# Shaping an antibody interface against a GIY-YIG nuclease

The target is a bacterial GIY-YIG nuclease family protein: MDRRQQAEERKRVFSQRYVYLLRCSDGSLYCGISSDPEARLKQHNYGVGAKYTRSRRPCQLVYTEGPYEYGRALSREAAVKKMTKAEKERLLDTTKNRC

The starting antibody Fv, numbered sequentially along each chain: VH: QVQLVQSGAEVKKPGASVKVSCKASGYSFTDYRISWVRQAPGQGLEWMGVINYGGYKKYAQKLQGRVTMTTDTSTSTAYMELRSLRSDDTAVYYCARLKLNRLSVWGQGTTVTVSS VL: DIQMTQSPSSLSASVGDRVTITCRASEDIGLNLSWYQQKPGKAPKLLIYAASTLQTGVPSRFSGSGSGTDFTLTISSLQPEDFATYYCQQGFGRTTFGQGTKLEIK

Predicted complex (target, then binder):
Amino acid sequence: MDRRQQAEERKRVFSQRYVYLLRCSDGSLYCGISSDPEARLKQHNYGVGAKYTRSRRPCQLVYTEGPYEYGRALSREAAVKKMTKAEKERLLDTTKNRC
Amino acid sequence: QVQLVQSGAEVKKPGASVKVSCKASGYSFTDYRISWVRQAPGQGLEWMGVINYGGYKKYAQKLQGRVTMTTDTSTSTAYMELRSLRSDDTAVYYCARLKLNRLSVWGQGTTVTVSS
Amino acid sequence: DIQMTQSPSSLSASVGDRVTITCRASEDIGLNLSWYQQKPGKAPKLLIYAASTLQTGVPSRFSGSGSGTDFTLTISSLQPEDFATYYCQQGFGRTTFGQGTKLEIK
């Protein structure tokens, strides 16, 4: 892969995002967006993620969606953040998504 | 280095159960989920389910009630148990490491034969 | 569940040919599409993920494209070791695989 192709691939990957849910230690669900939710989980559990998760460690990655292009991922994150806890739980464990 | 090693082949009669093990090495077991996929002779890949170390799991709808997936983090091992076996459960059973939404590393497969 | 439909189910081709395999999802899955290669008696091997990203160690003659519902795997110049069965896969919700495409030597 030449230098131009490598640069183009990095730009494409940089623009992709996943929407993810963490199960926090208090049983709550945290929604975030990241190019690498598995790496981001480590940051959350190390205490450099978000204020919400810092006091609720350890967290578990329980759901990922995507990847999507950046703008679409932002819209989806906003939609998931507006969900109630019951709606987020259905995303994890409904017959449509999970058992 | 990253490796999933499965238990050996099994021959079972209809109505029995089988439990296949999948031992992970070369990575932090709790960083990724494990999926199970089976393949009947001459057929395609059929997803069976996924489990994470925190106990969250999701099974294929067709297998609800017959399958149980568990993990043992102290031995870095995942297990899949299929009960009430039928002849059409004859397949190669694979475990695979789920990295985000892709199956990045696969075990060698465990042949399960169900015959009377 | 999201159904994944591959086309064709099988094809014959010669070394050096350009081969195209398609995969259609029953609903929009964004870029959530992976391709696997499987040879007889072996576990599947990940080739491409996120629709177009090559897995480490996969030759550059393999490429993927598409988003939403329509996806393509292309082999630009077929090699003897590429004769295998290919599967697409989505992991949105419950994981589903396409039915497979068997690529045979002509």
């Amino acid at each position: 892969m030449d230098r131009r192709q490598q640069a183009e691939e990095r730009k494409r990957v940089f623009s992709q995002r996943y929407v993810y849910l963490l199960r926090c230690s208090d049983g709550s669900l945290y929604c975030g967006i990241s190019s690498d939710p598995e790496a981001r989980l480590k940051q959350h559990n190390y205490g450099v993620g978000a204020k919400y998760t810092r006091s609720r460690r350890p967290c578990q990655l329980v759901y990922t969606e995507g990847p999507y292009e950046y703008g679409r991922a932002l819209s989806r994150e906003a939609a998931v953040k507006k969900m109630t806890k019951a709606e987020k739980e259905r995303l994890l464990d409904t017959t449509k998504n999970r058992c | 280095q990253v490796q999933l090693v499965q238990s050996g082949a099994e021959v079972k009669k209809p109505g029995a159960s089988v439990k296949v093990s999948c031992k992970a090495s070369g990575y932090s077991f709790t960083d990724y989920r494990i999926s199970w996929v089976r393949q009947a002779p001459g057929q395609g890949l059929e997803w069976m389910g996924v489990i994470n170390y925190g106990g969250y799991k999701k099974y294929a709808q067709k297998l609800q009630g017959r399958v149980t997936m568990t993990t043992d983090t102290s031995t870095s091992t995942a297990y899949m148990e299929l009960r009430s076996l039928r002849s059409d459960d004859t397949a190669v059973y694979y475990c695979a490491r789920l990295k985000l939404n892709r199956l990045s590393v696969w075990g060698q497969g465990t042949t399960v034969t169900v015959s009377s | 569940d999201i159904q994944m439909t591959q086309s064709p189910s099988s094809l014959s081709a010669s070394v050096g040919d350009r081969v195209t395999i398609t995969c259609r999802a029953s609903e929009d899955i964004g870029l959530n599409l992976s391709w696997y290669q499987q040879k007889p008696g072996k576990a599947p091997k990940l080739l491409i993920y996120a629709a177009s990203t090559l897995q480490t160690g996969v030759p550059s003659r393999f490429s993927g494209s598409g988003s939403g519902t329509d996806f393509t795997l292309t082999i630009s110049s077929l090699q003897p070791e590429d004769f295998a069965t290919y599967y697409c896969q989505q992991g949105f919700g419950r994981t589903t695989f396409g039915q497979g495409t068997k690529l045979e030597i002509k």

Nothing here is measured; all structures and binding effects are computational predictions.

## Light CDR2 and heavy CDR3

The first swap is light S52->R, at a serine that hydrogen-bonds to target R12. The mutant's affinity is estimated to be close to that of the parent sequence, the best design so far. The arginine packs against R12, but their like charges may cancel any gain. Serine stays.

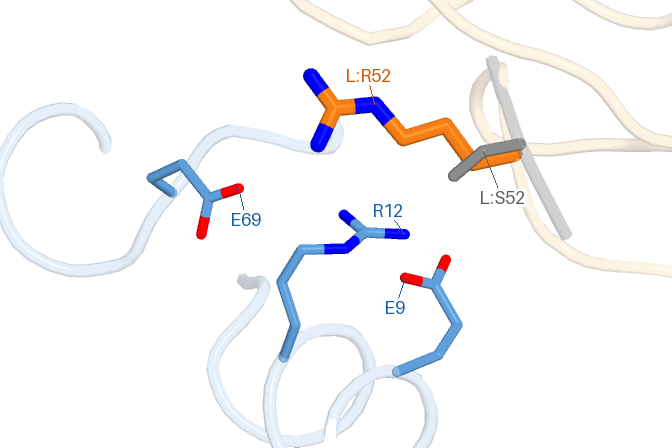
Light S52->R near target E9, R12 and E69, with the old side chain gray, the new one orange and target residues blue. Only one of the repeated predictions is pictured each time, with dashes for its possible hydrogen bonds; the text counts only contacts that most of the models share.

Heavy K99->R replaces a CDR3 lysine that only grazes target E38. The prediction is greatly improved binding, and this mutant becomes the parent sequence. Arginine forms a salt bridge with target D36 and packs on E38, while heavy R33 gains its own bridge to E38. The longer reach and broad charged tip probably suit this acidic patch better than lysine does.

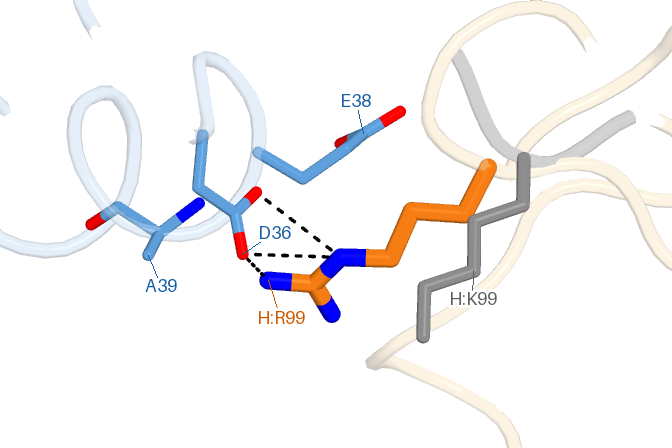
Heavy K99->R near target D36, E38 and A39.

Heavy R99->D reverses the charge facing target D36 and E38. With this swap, the complex is predicted to form far less readily. Aspartate finds no stable partner and the antibody shifts, plausibly because acid now faces acid.

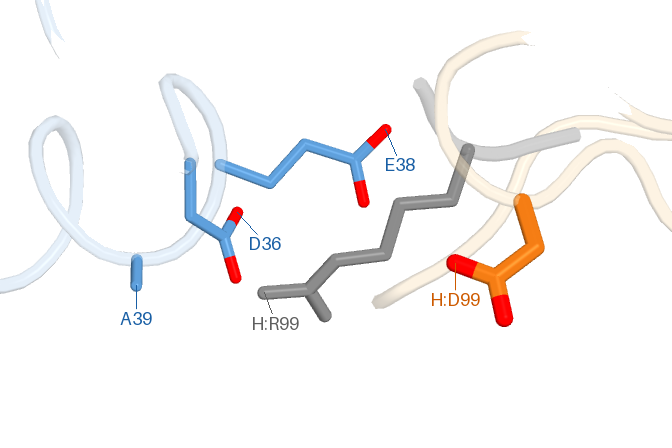
Heavy R99->D near target D36, E38 and A39.

Heavy R99->H puts a ring against the same two acids. This mutant should, by prediction, bind less avidly than the parent sequence. Histidine still packs on target E38, but the salt bridge disappears and the pose moves. Being shorter and mostly neutral, it seems a poor substitute, so arginine stays.

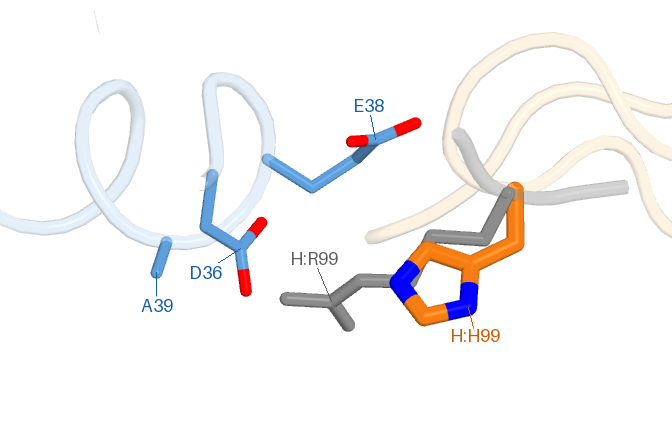
Heavy R99->H near target D36, E38 and A39.

## Across both chains

Heavy D31->H, R33->L and L100->R come together with light G30->K. Heavy D31 and R33 form salt bridges with target K42 and E38, heavy L100 packs on target Y18 and D36, and light G30 lies loosely near target P67. Introducing these swaps sharply lowers predicted affinity. No reliable pose emerges; removing two salt bridges may contribute, but no single swap can be blamed.

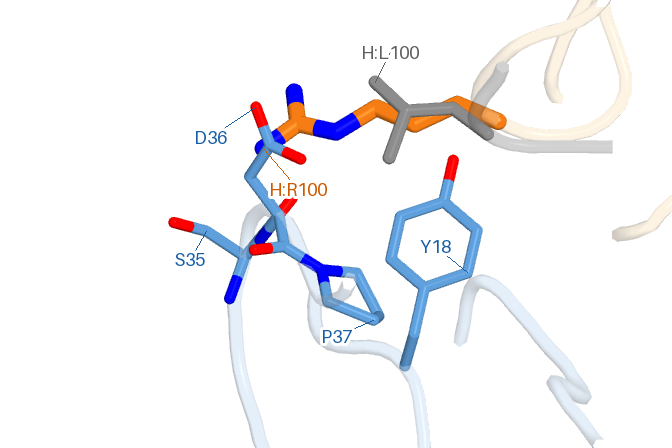
Heavy L100->R, with the mutant laid onto the earlier pose, near target Y18, S35, D36 and P37.

Light F92->Y adds a hydroxyl to a CDR3 ring resting on target E65, G66 and Y68. The mutant is expected to bind much less strongly. Tyrosine hydrogen-bonds to Y68 and the G66 backbone, but the antibody shifts and the heavy chain loses contacts with target L61, V62 and G66. Satisfying the hydroxyl may cost more than it earns.

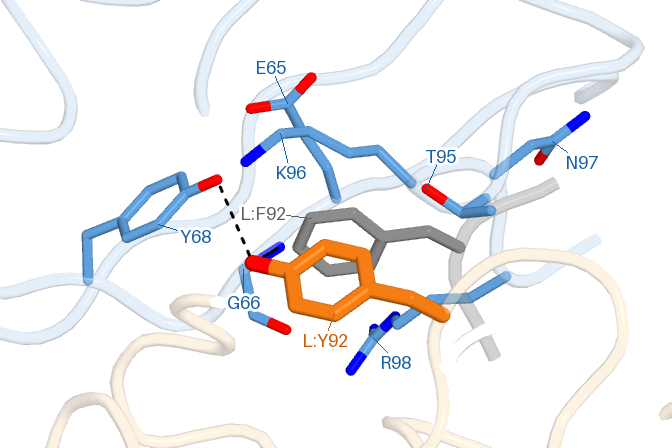
Light F92->Y near target E65, G66, Y68 and T95 through R98.

Next, heavy Y56->D, L100->M and N101->T are combined with light N32->S. The old residues touch, respectively, target V62, Y18 and D36, the G66 backbone, and G66 again. Affinity is estimated to be higher, and all four swaps enter the parent sequence.

In a shifted pose, heavy D56 forms a salt bridge with target R23, and heavy M100 adds backbone hydrogen bonds to target E38 and T64. Heavy T101 packs on target Y18, T64 and E65, and both it and light S32 hydrogen-bond to the target G66 backbone. These gains apparently outweigh the lost bridge from heavy R33 to target E38, though their separate shares are unknown.

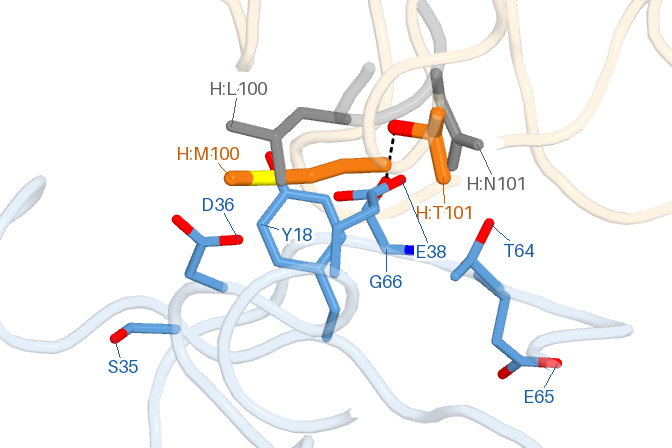
Heavy L100->M and N101->T near target Y18, S35, D36, E38 and T64 through G66.

Light L31->V shortens a CDR1 residue that packs on target Q16 and P67 and shares a backbone hydrogen bond with P67. Predicted binding is essentially unchanged. Valine keeps only the P67 packing, while light D28 gains a backbone hydrogen bond to target R72, perhaps compensating. Leucine is retained.

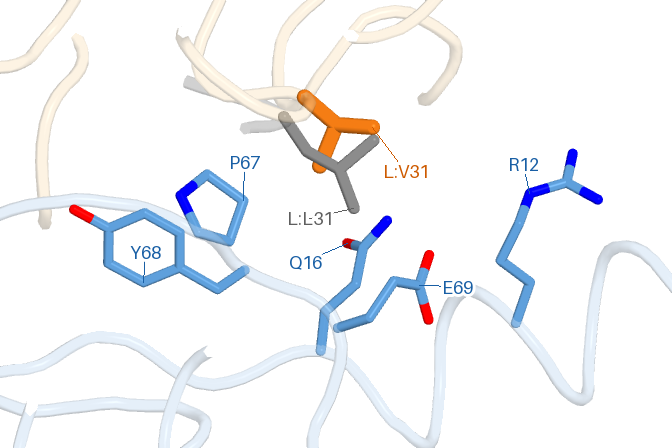
Light L31->V near target R12, Q16 and P67 through E69.

Heavy L98->K places a charge at the base of CDR3, where leucine hardly reaches target E38. The modelled complex forms far less readily. Lysine only brushes target R98, and the antibody moves, losing heavy CDR1 packing on target E38, K42 and V62. Leucine may support the loop's shape more than it touches the target.

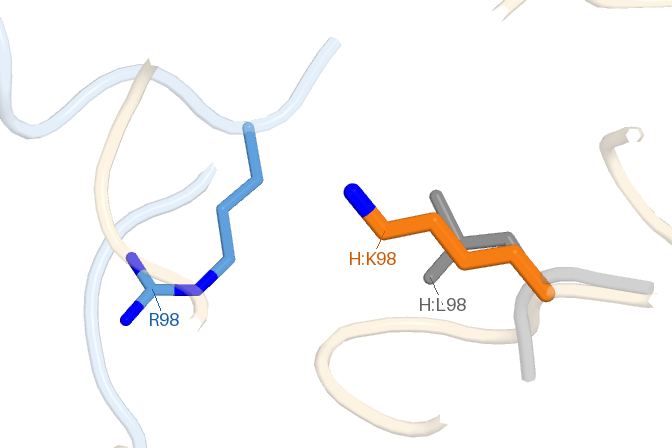
Heavy L98->K near target R98, with the old binder laid onto the new pose.

Heavy D31->N and D56->N accompany light D28->V and G93->S. The three aspartates form salt bridges with target K42, R23 and R72, respectively, while the glycine skims target Y63. This mutant is predicted to bind far less avidly than the parent sequence. All three bridges vanish and the pose changes, suggesting that these acids matter collectively.

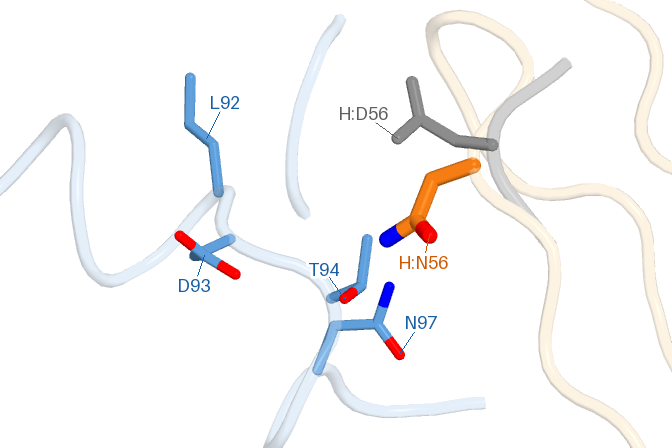
Heavy D56->N near target L92, D93, T94 and N97, with the old binder laid onto the new pose.

## The CDR2 loops

Heavy N52->W enlarges a residue in faint contact with target Q60, L61 and V62. Introducing it lowers computed affinity. Tryptophan packs on Q60, but the pose shifts and heavy R33 loses its hold on target V62 through T64. The ring may be too bulky beside this strand.

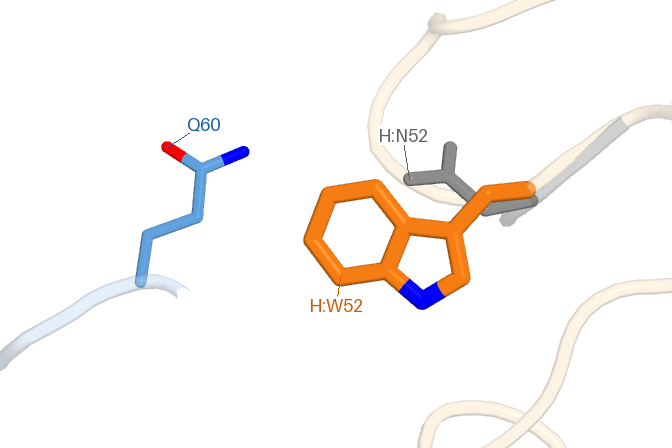
Heavy N52->W near target Q60, with the old binder laid onto the new pose.

Heavy D56->N now appears alone, neutralizing the residue that pairs with target R23 and touches V62 and T94. The mutant is expected to bind much more weakly. Asparagine holds no lasting contact and the antibody shifts. Because the two side chains are so similar in shape, the charge probably anchors this pose.

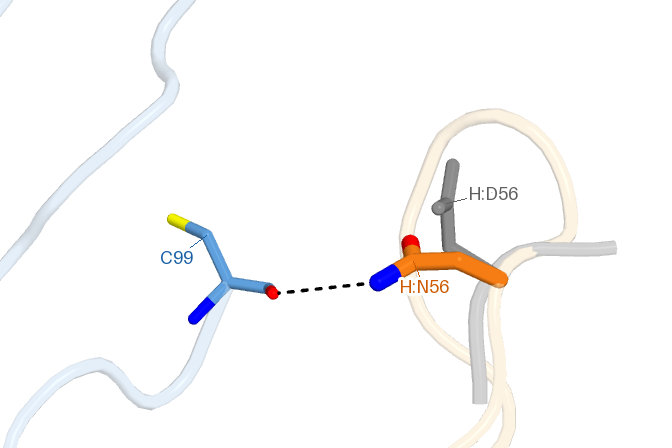
Heavy D56->N near target C99, with the old binder laid onto the new pose.

Light S52->Y changes a serine that now just grazes target E9. Affinity is estimated to be lower than that of the parent sequence. Tyrosine packs on target R12 and hydrogen-bonds to Q16, so the contacts do not explain the decline.

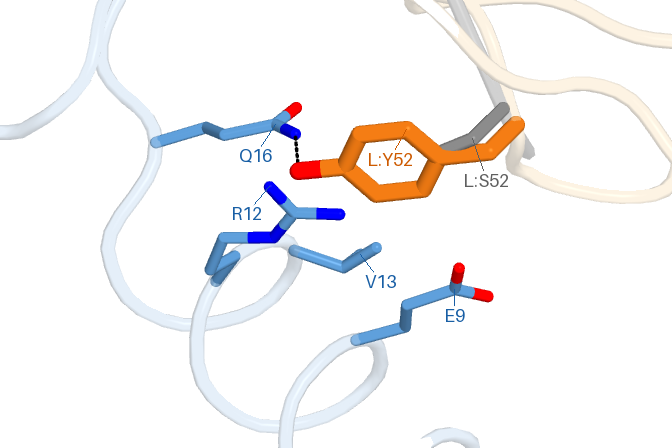
Light S52->Y near target E9, R12, V13 and Q16.

Heavy K57->S trims a lysine lying loosely along target L92 through T95. The binding prediction is about the same. Serine makes a backbone-to-backbone hydrogen bond with target T94, which suggests the side chain matters little here. The parent sequence keeps lysine.

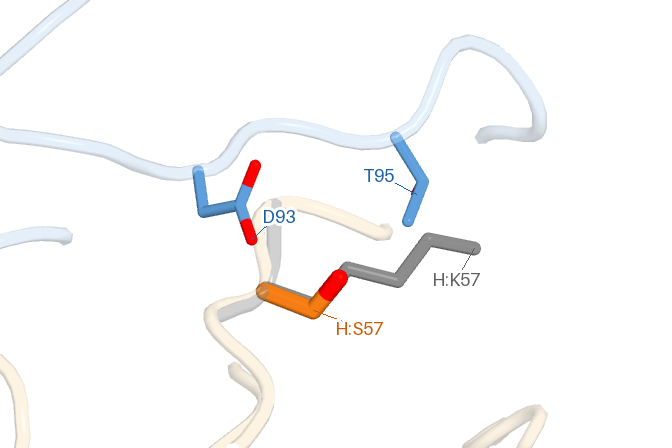
Heavy K57->S near target D93 and T95.

## The CDR1 loops and their neighbors

Light S32->L replaces a serine that nestles against target G66 and hydrogen-bonds to its backbone. The complex is predicted to form far less readily. No trustworthy pose is found. Leucine's side chain cannot make that bond and probably crowds a spot that accommodates serine or asparagine.

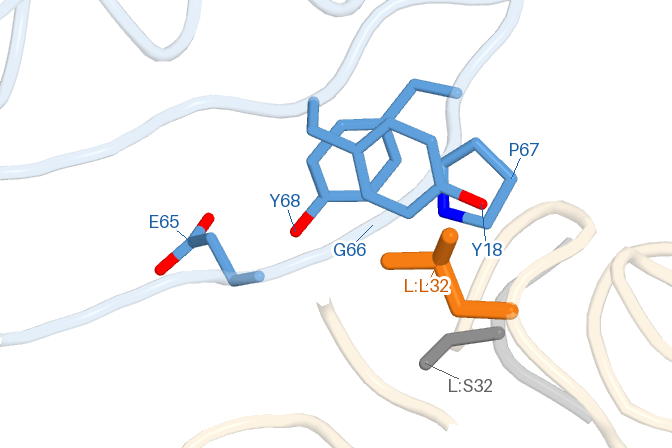
Light S32->L, with the mutant laid onto the earlier pose, near target Y18 and E65 through Y68.

Heavy R33->G removes a side chain that lies along target V62, Y63 and T64 and hydrogen-bonds to T64. The modelled mutant should bind far less avidly. Glycine makes no steady contact, and nearby heavy D31, Y32 and Y53 lose their packing as the pose moves. Arginine likely braces this side of the interface.

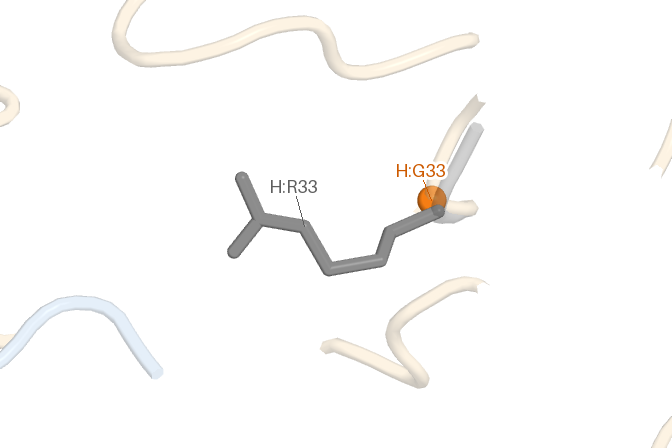
Heavy R33->G, with the old binder laid onto the new pose and no target residue close enough to draw.

Heavy R102->H alters a CDR3 residue that scarcely reaches target Y18. Introducing it raises predicted affinity, and the mutant becomes the parent sequence. Histidine has no stable target contact; elsewhere, heavy D56 gains packing on target R23 and heavy M100 loses it on target P37. These small changes do not clearly explain the gain.

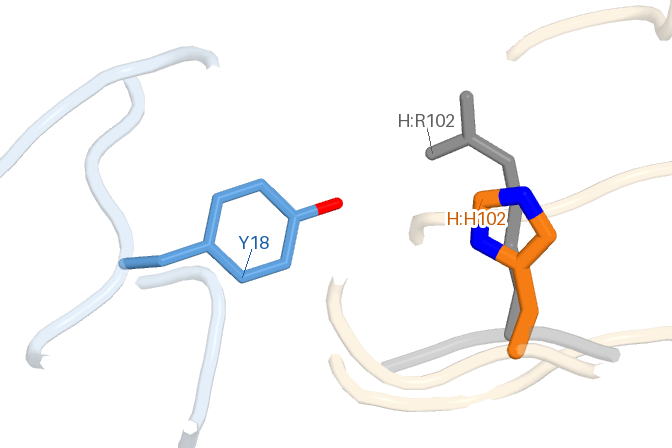
Heavy R102->H near target Y18.

Heavy T30->G and D56->E join light S32->R and R94->I. Heavy T30 brushes target L41, heavy D56 pairs with target R23, light S32 bonds to target G66, and light R94 has no steady partner. The mutant is expected to bind much less strongly. Light R32 keeps the G66 bond, but the pose shifts and heavy E56 misses R23 despite its charge. Geometry may matter too, although the four effects cannot be separated.

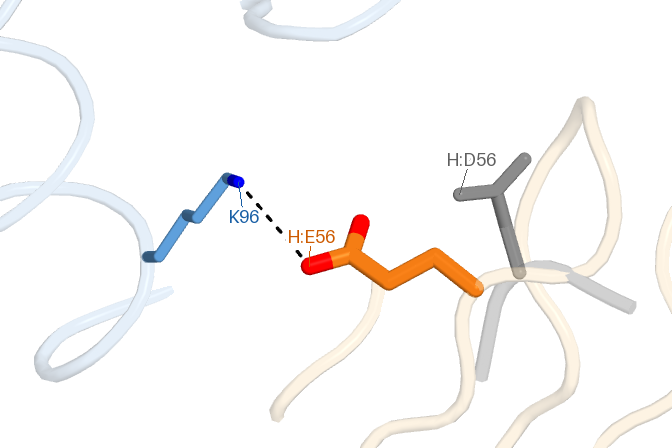
Heavy D56->E near target K96, with the old binder laid onto the new pose.

## The whole interface

The best design carries heavy Y56->D, K99->R, L100->M, N101->T and R102->H, plus light N32->S. It is predicted to bind far better than the starting antibody, with a confidently modelled interface.

Its sequence is: VH: QVQLVQSGAEVKKPGASVKVSCKASGYSFTDYRISWVRQAPGQGLEWMGVINYGGDKKYAQKLQGRVTMTTDTSTSTAYMELRSLRSDDTAVYYCARLRMTHLSVWGQGTTVTVSS VL: DIQMTQSPSSLSASVGDRVTITCRASEDIGLSLSWYQQKPGKAPKLLIYAASTLQTGVPSRFSGSGSGTDFTLTISSLQPEDFATYYCQQGFGRTTFGQGTKLEIK

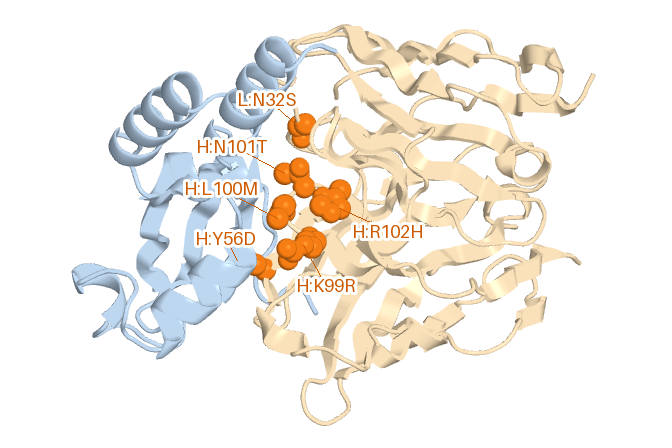
The final complex, with the target pale blue, the binder pale orange and side chains that differ from the start as orange spheres.

The predictions favor complementary charges at two sites: arginine at heavy 99 for target D36, and aspartate at heavy 56 for target R23. Heavy D31 and light D28, facing target K42 and R72, also seem worth keeping, though neither is tested alone.

Between these sites, the models favor close packing along the target from Q60 to Y68. That means a compact polar residue at heavy 52, the long arginine at heavy 33, a small hydrogen-bonding side chain at light 32 and phenylalanine at light 92. Heavy M100 and T101 cover target Y18, with their support coming from a combined mutant. Histidine is preferred to arginine at heavy 102, for unclear reasons, while light 31 and heavy 57 tolerate smaller residues.

The predictions argue against neutralizing the two main salt bridges, placing lysine at heavy 98, or adding aromatic bulk at position 52 of either chain. Extra contacts alone are a poor guide, especially when making them displaces the rest of the antibody.